What is the target? It is an Hpt domain-containing protein from a Flavobacteriales bacterium, and the sequence shown may be one domain of it. Hpt domains are helical modules that pass phosphate groups along bacterial signaling pathways.

Target sequence: MDNAFQQGPVMPVTDLSYLNDLSGGDPAFVVEMIDLFNDKIPEYLQQLENHMLKQDWQEVKALAHTIKPNIDYMGIDNLKEVVRRIEKLAGEETETEEIPALLSKMKEVCSEAIQELRVEADKLR

What is the starting binder? It is a minibinder of 87 residues, and it serves as the first template.

Starting binder sequence: VELLLRQLYGVRRRGFRSRRDRRFARRLIDEIVDVFEFLAELVGEEERKAFEKELEKAKNTDDLEEAVQILKEVHDDLEEALEEARQ

This is the structural model for those sequences.
């Protein structure tokens, strides 16, 4: 409980600067990109976990590769190295025992990202 | 890959008019090609070769509408091939 009194504002995990610039002042475009992310990322995380449990490492690599561009688009800097690491370890099929913890971190940050993005999309609707 | 494709369709609806839109579309196309190439490794060799040939066309064409059409067709066919490979 002491931590709650001493923590400042939580820093956002997302940064929409890229999408806002890309939109050219079209908020509907930003909202559409957010809605697509929020719809599909949970599905991708579930697929990633399923393939990890089956030790389908090349499918894990492919999913991590698919997710990586959207980590950039949504400015989720906390996950850049996590996703890169999953892709590398799965592709090389080395140190794969690290992947469950990396996926857990990814789920945690993505859950926060989805909530932040939903708030931002609601402001723009 | 569906997320990337839907994002590409969103840019296409804007008409590929600005340099930013065209550069973003090209980035999306290249990323989708890379993902499809990875996924094609999971199907039979003859199917993989056919997919790689179509994907090379999408990667190399300057016509963004042509690239989008190729990727739509590969997406449908590749999903079907992957579903069969998993059975």
């Amino acid at each position: 409980m002491d931590n709650a009194f001493q923590q400042g504002p939580v820093m956002p995990v997302t940064d929409l600067s890229y999408l806002n610039d890309l939109s050219g002042g079209d908020p509907a475009f930003v909202v559409e990109m957010i809605d697509l992310f929020n719809d599909k990322i949970p599905e991708y995380l579930q697929q990633l976990e399923n393939h990890m449990l089956k030790q389908d490492w090349q499918e894990v690599k492919a999913l991590a590769h698919t997710i990586k561009p959207n980590i950039d688009y949504m400015g989720i800097d906390n996950l850049k190295e996590v996703v890169r690491r999953i892709e590398k370890l799965a592709g090389e099929e080395t140190e794969t025992e690290e992947i469950p913890a990396l996926l857990s971190k990814m789920k945690e940050v993505c859950s926060e990202a989805i909530q932040e993005l939903r708030v931002e999309a609601d402001k723009l609707r | 890959v569906e997320l990337l494709l839907r994002q590409l369709y969103g840019v296409r609806r804007r008409g590929f008019r600005s340099r930013r839109d065209r550069r973003f579309a090209r980035r999306l196309i290249d990323e989708i090609v890379d993902v499809f190439e990875f996924l094609a490794e999971l199907v039979g060799e003859e199917e993989r070769k056919a997919f790689e040939k179509e994907l090379e066309k999408a990667k190399n064409t300057d016509d963004l509408e042509e690239a989008v059409q190729i990727l739509k067709e590969v997406h449908d066919d590749l999903e079907e091939a992957l579903e069969e490979a998993r059975q």

Where does the binder sit? It lies against a mostly helical face of the target. The middle of that face is greasy, with Leu22, Phe29, Met33, Leu36, Phe37, Pro69 and Tyr73. Charged and polar residues surround it, among them Asp21, Asp26, Glu32, Lys40, Glu59, Lys61 and His65. The binder's first two helices make most of the contacts. On helix 1, Leu3 rests against Leu36 and Phe37; on helix 2, Phe24 meets Leu22 and Tyr73, and Phe38 covers Lys61 and Ala62.

How is any of this known? Every structure and binding outcome here comes from a structure prediction model, not from a laboratory measurement.

### Step 1: R27W + D34R

Would R27W + D34R be considered an affinity-maturing change? No, the pair is predicted to erode affinity, and by a large margin, so the template stays as it is. Both positions are on binder helix 2. In the template, Arg27 forms a salt bridge with the target's Asp72 and lies against Tyr73, while Asp34 only grazes His65. With both swaps in place, the model finds no binding pose it can trust, so there are no new contacts to read. Losing the positive charge facing Asp72 may contribute, but the two swaps are not separated here.

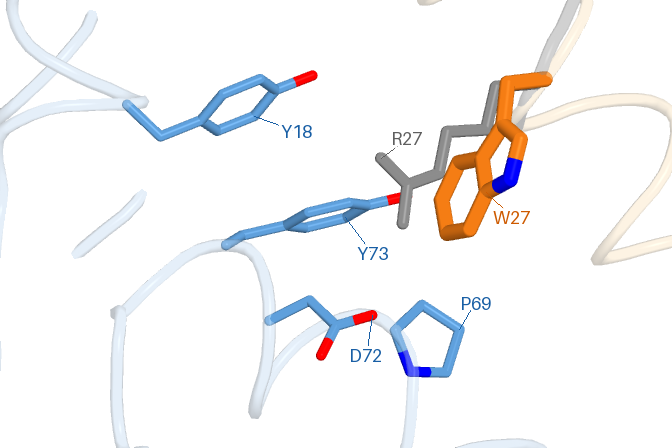
Close-up of R27W laid onto the earlier design's pose, with the old side chain gray, the new one orange, and target residues Tyr18, Pro69, Asp72 and Tyr73 blue. The close-ups each come from a single predicted structure, whose polar contacts are dashed; some don't hold up in repeat predictions, and the text doesn't count them.

### Step 2: G10Y + L42H

Would the G10Y + L42H variant bind the target better or worse than the template? Better, by prediction, and it becomes the new template. Gly10, on binder helix 1, has no side chain and only skims Phe29 and Glu32. Tyr10 reaches Leu22, Ser23, Asp26 and Phe29, and hydrogen-bonds to Asp26 and to the backbone of Ser23. On helix 2, residue 42 makes only light contact either way, near Glu59. The binder also shifts on the target, and Arg6 gains a salt bridge with Glu32. The new aromatic contacts probably help, though this step alone cannot divide the credit.

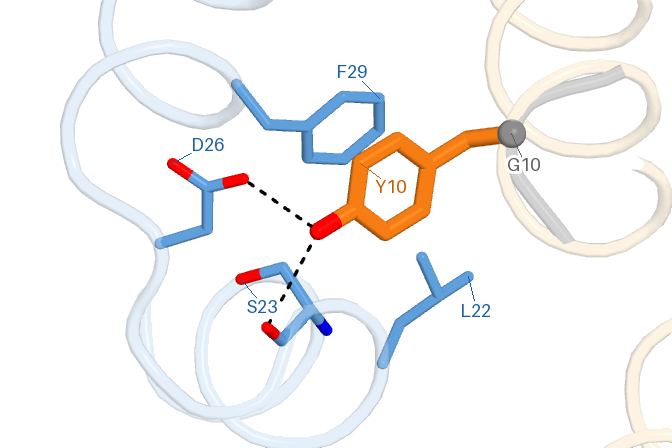
Close-up of G10Y with the old binder laid onto the new pose, showing target residues Leu22, Ser23, Asp26 and Phe29.

### Step 3: E31I

Is the E31I variant a poorer binder of the target than the template? No, it is predicted to be an equivalent binder, and the template is kept. Glu31, on binder helix 2, hydrogen-bonds to the target's Tyr73. Ile31 cannot do that, and rests on Pro69 instead. The binder shifts too: Arg6 loses its salt bridge with Glu32, while the backbones of Val1 and Glu2 gain hydrogen bonds to Tyr44. A polar contact is exchanged for a greasy one, and the gains and losses plausibly offset each other.

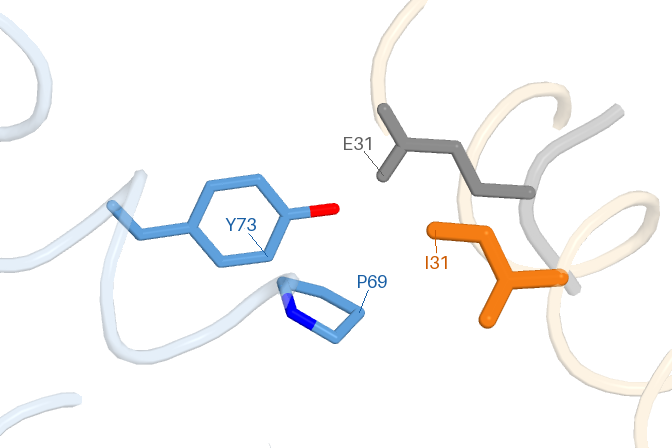
Close-up of E31I, showing target residues Pro69 and Tyr73.

### Step 4: Q7W

Would Q7W be considered an affinity-maturing change? No, predicted affinity stays flat, so the template does not change. Gln7, on binder helix 1, hydrogen-bonds to Tyr18 and touches Leu22, Met33 and Tyr73. Trp7 gives up Tyr18 and Leu22 but spreads over Met33, Leu36, Phe37, Asn70, Tyr73 and Met74, and its side chain hydrogen-bonds to the backbone of Met33. That looks like a richer set of contacts, yet the binder has to shift, and Arg6 loses its salt bridge with Glu32. Those losses may cancel the benefit of the large aromatic ring.

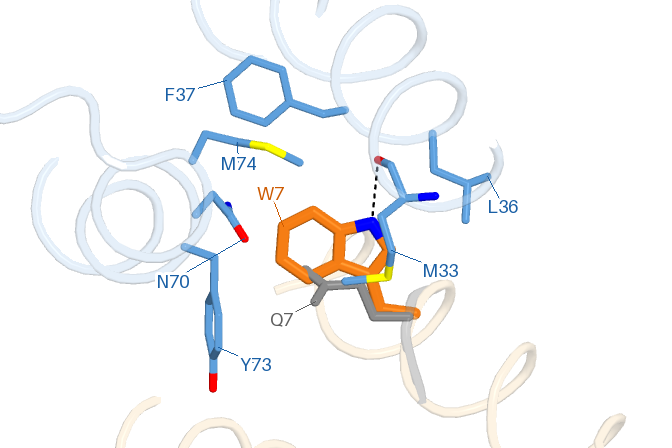
Close-up of Q7W with the old binder laid onto the new pose, showing target residues Met33, Leu36, Phe37, Asn70, Tyr73 and Met74.

### Step 5: L4M + Q7R

Would the L4M + Q7R variant bind the target better or worse than the template? Far worse, by prediction, and the template stands. Both residues are on binder helix 1. Leu4 sits against Pro69 and Tyr73, and Gln7 bonds to Tyr18 while touching Leu22, Met33 and Tyr73. The model gives no dependable pose for the double variant, so its contacts cannot be compared. Arg7 would bring a positive charge to a largely greasy patch, which is a plausible cost, but the two swaps are never tested apart.

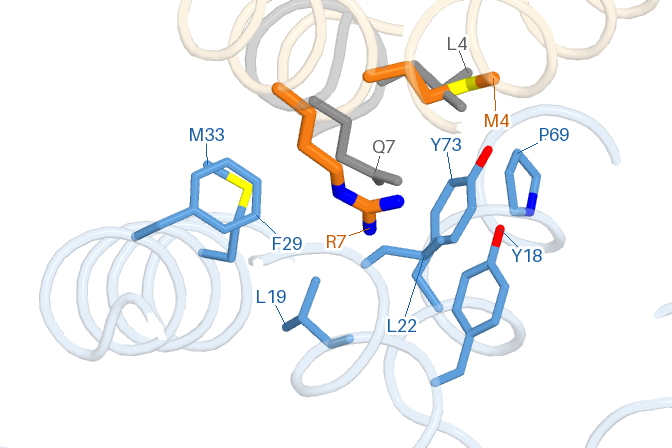
Close-up of L4M + Q7R, showing target residues Tyr18, Leu19, Leu22, Phe29, Met33, Pro69 and Tyr73.

### Step 6: L3F

Is the L3F variant a poorer binder of the target than the template? No, it is predicted to be a better one, and it becomes the new template. Leu3, near the start of binder helix 1, touches Met33, Leu36, Phe37 and Asn70. Phe3 keeps all four and adds Tyr73 and Met74. Gln7 loses its contacts with Met33 and Tyr73, while Glu31 now also lies against Tyr73. The likely reason for the gain is that a larger greasy side chain covers more of a greasy patch.

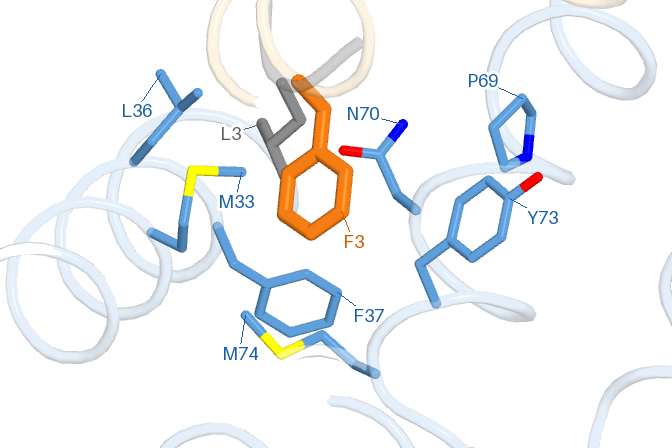
Close-up of L3F, showing target residues Met33, Leu36, Phe37, Pro69, Asn70, Tyr73 and Met74.

### Step 7: R14Q + F38W

Would R14Q + F38W be considered an affinity-maturing change? No, the pair is predicted to erode affinity, and the template is retained. Arg14, on binder helix 1, uses its side chain to hydrogen-bond to the backbone of the target's Leu22; Gln14 makes no lasting contact. On helix 2, Phe38 touches Lys61, Ala62 and His65, and Trp38 keeps the first two but loses His65. The bulkier Trp may fit less well there, but on this evidence either swap could carry the cost.

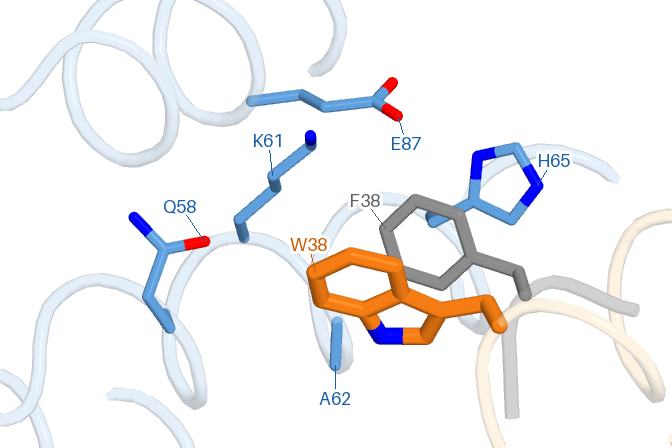
Close-up of F38W, showing target residues Gln58, Lys61, Ala62, His65 and Glu87.

### Step 8: F3Y

Would the F3Y variant bind the target better or worse than the template? Worse, by prediction, so Phe3 stays. Tyr3 still reaches Met33, Leu36, Asn70, Tyr73 and Met74, but it loses Phe37. The two side chains differ only by a hydroxyl group. Since Tyr3 gains no hydrogen bond in the model, the likely cost is a polar group placed among greasy neighbors with nothing to pay for it.

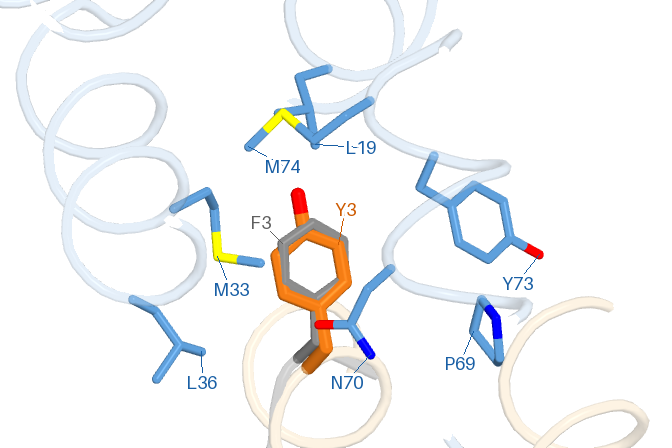
Close-up of F3Y, showing target residues Leu19, Met33, Leu36, Pro69, Asn70, Tyr73 and Met74.

### Step 9: R27K

Is the R27K variant a poorer binder of the target than the template? No, it is predicted to be an equivalent one, and the template keeps Arg27. In the current pose, Arg27 no longer pairs with Asp72 and only brushes Tyr73. Lys27 makes similarly light contact with Tyr18 and Tyr73. Elsewhere, Glu2 gains a salt bridge with Lys40. Exchanging one positive side chain for another at a lightly used position would be expected to change little.

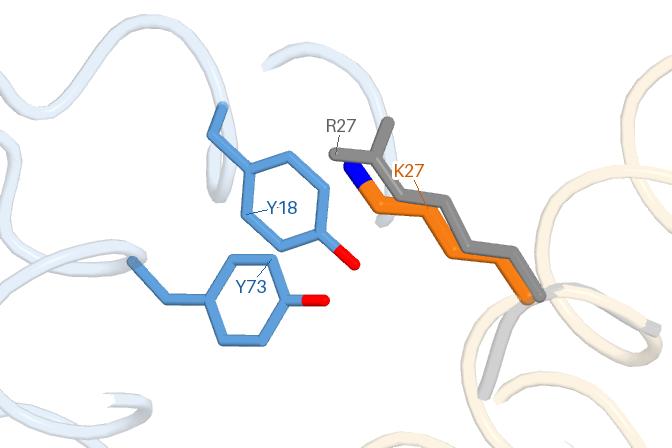
Close-up of R27K, showing target residues Tyr18 and Tyr73.

### Step 10: F24Y

Would F24Y be considered an affinity-maturing change? No, predicted affinity stays flat, and the template is unchanged. Phe24, on binder helix 2, lies against Tyr18, Asp21 and Leu22. Tyr24 keeps Tyr18 and Leu22 and hydrogen-bonds to Asp21. Here the added hydroxyl does find a partner, which probably offsets the price of burying it.

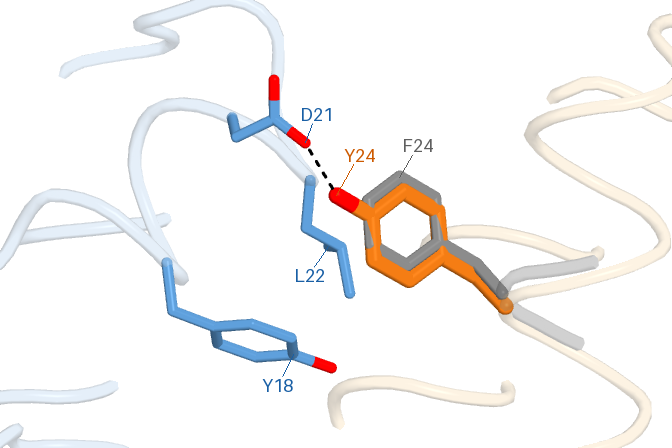
Close-up of F24Y, showing target residues Tyr18, Asp21 and Leu22.

### Step 11: R14Q

Would the R14Q variant bind the target better or worse than the template? Neither; the two are predicted to bind about equally, and Arg14 stays. As before, Gln14 loses the hydrogen bond to the backbone of Leu22 and makes no steady contact in its place. That bond therefore seems to add little. The result also suggests that Trp38 carried most of the cost when these two positions changed together.

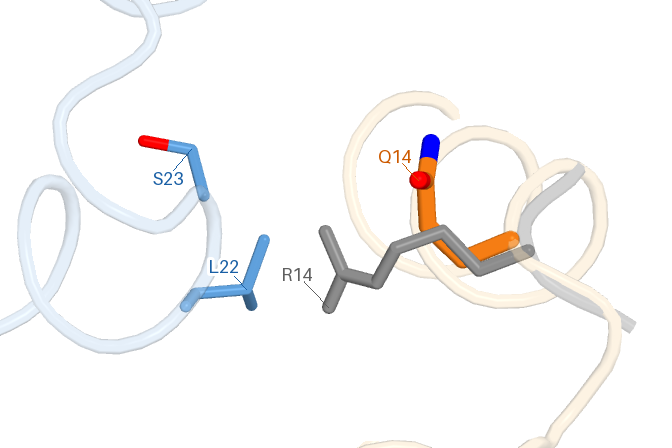
Close-up of R14Q, showing target residues Leu22 and Ser23.

### Step 12: H42L

Is the H42L variant a poorer binder of the target than the template? No, it is predicted to be a better one, and it becomes the new template. His42, toward the end of binder helix 2, only skims Gln58, Glu59 and Ala62. Leu42 settles firmly against Gln58 and Ala62, probably because a greasy side chain suits Ala62 better. This restores the starting residue, and it suggests that Tyr10, not His42, brought the earlier gain.

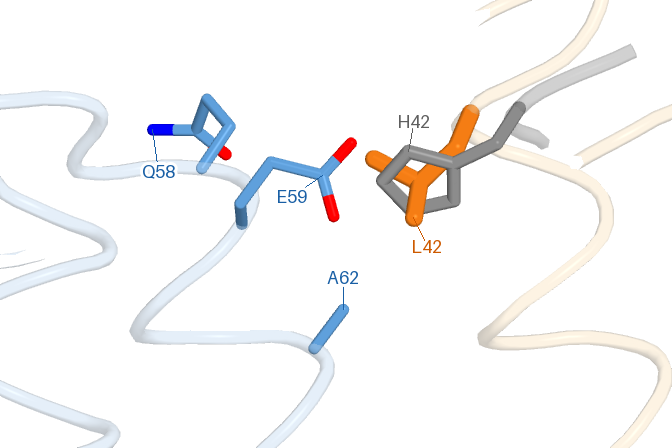
Close-up of H42L, showing target residues Gln58, Glu59 and Ala62.

### Step 13: L42N

Would L42N be considered an affinity-maturing change? No, it is predicted to erode affinity, and Leu42 stays in the template. Asn42 loses the contacts with Gln58 and Ala62 and makes no steady ones of its own. Its short polar side chain likely cannot replace the greasy cover that Leu42 provides.

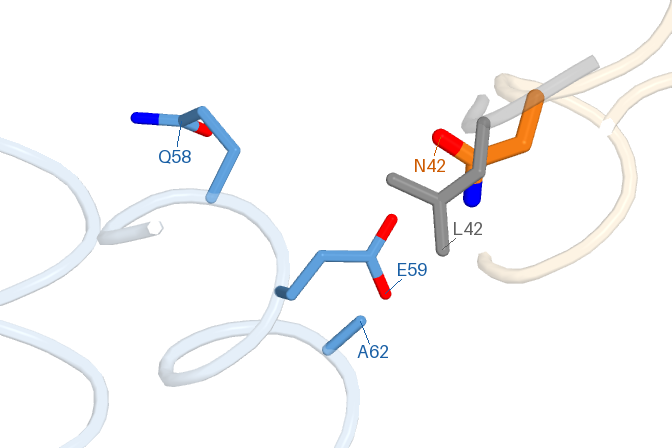
Close-up of L42N, showing target residues Gln58, Glu59 and Ala62.

### Step 14: E2D

Would the E2D variant bind the target better or worse than the template? Neither; it is predicted to bind about as well, and Glu2 is kept. Glu2, at the start of binder helix 1, touches Leu36 and forms a salt bridge with Lys40. Asp2 keeps Leu36 but loses the salt bridge, perhaps because its side chain is shorter. The flat outcome suggests that this charge pair contributes little.

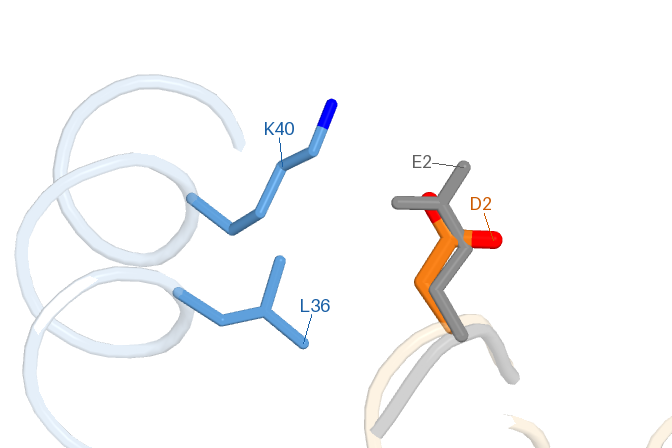
Close-up of E2D, showing target residues Leu36 and Lys40.

### Step 15: D34I

Is the D34I variant a poorer binder of the target than the template? Yes, it is predicted to be poorer, and Asp34 stays. Asp34, on binder helix 2, now hydrogen-bonds to His65. Ile34 cannot, and it only grazes that residue. Phe3 also loses its contact with Phe37. The missing polar partner for His65 is the likeliest cost.

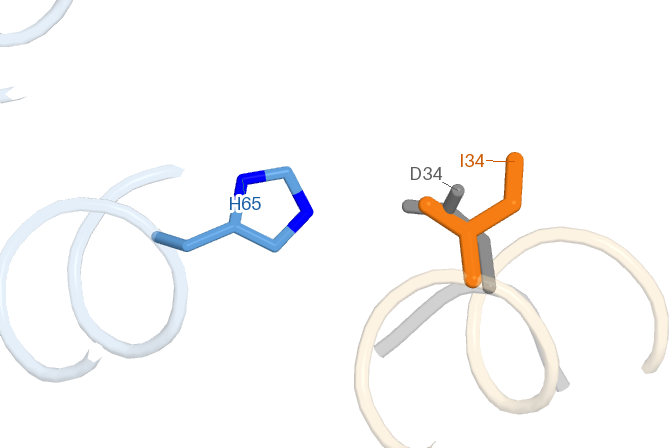
Close-up of D34I, showing target residue His65.

### Step 16: R27K + F38V

Would R27K + F38V be considered an affinity-maturing change? Yes, the pair is predicted to mature affinity, and it becomes the new template. Lys27 lightly touches Tyr73, where Arg27 has no steady contact. Val38 keeps Ala62 and His65 but gives up Lys61. Fewer contacts do not explain a gain, though a smaller side chain may fit more easily. R27K alone was flat on an earlier template, which points toward Val38 without proving it.

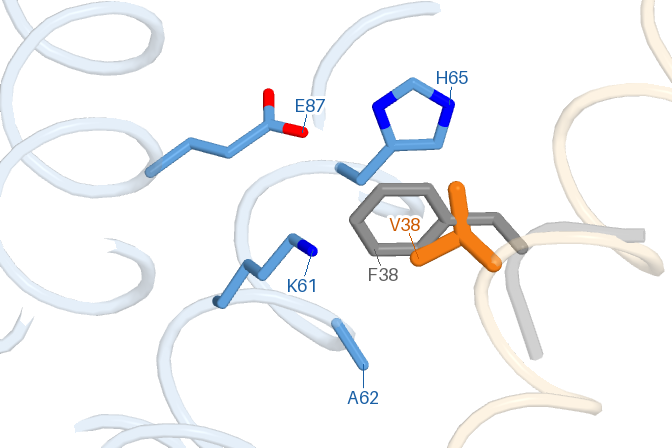
Close-up of F38V, showing target residues Lys61, Ala62, His65 and Glu87.

### Which design comes out best?

The last template does, and it is predicted to bind far better than the starting binder. It differs from the start by L3F, G10Y, R27K and F38V.

Final binder sequence: VEFLLRQLYYVRRRGFRSRRDRRFARKLIDEIVDVFEVLAELVGEEERKAFEKELEKAKNTDDLEEAVQILKEVHDDLEEALEEARQ

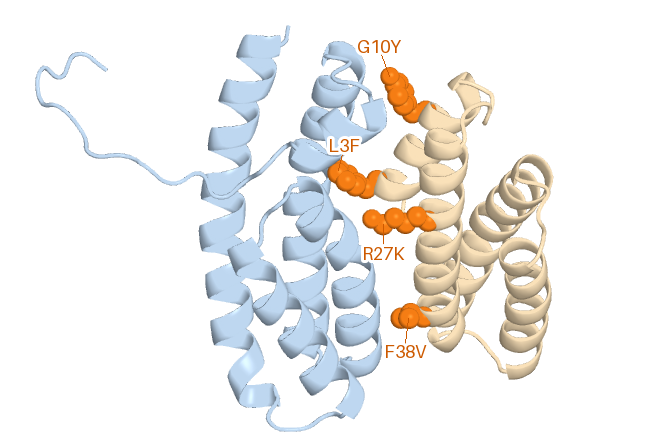
The whole final complex, with the target pale blue, the binder pale orange, and the side chains that differ from the start shown as orange spheres.

### What does this target want from a binder?

Which positions carry the interface? The predictions favor a greasy, aromatic residue at position 3, over Met33, Leu36, Phe37, Tyr73 and Met74: Phe outranks both Leu and Tyr. They also favor Tyr at position 10, beside Leu22, Phe29 and Asp26, though it arrived with a second swap. Position 42 wants Leu against Ala62, ahead of His or Asn. Position 34 wants Asp, which can bond to His65. Position 38 seems to prefer something modest and greasy: Val looks best and Trp looks poor, but both were tested only in pairs.

Where is there freedom? Glu or Asp at position 2, Gln or Trp at 7, Arg or Gln at 14, Phe or Tyr at 24, Arg or Lys at 27, and Glu or Ile at 31 are all predicted to perform about equally when swapped alone.

What should be avoided? Polar groups without a partner in the greasy center, and the loss of the polar group facing His65. R27W + D34R and L4M + Q7R are also best avoided as pairs, although which swap does the harm in each remains unknown.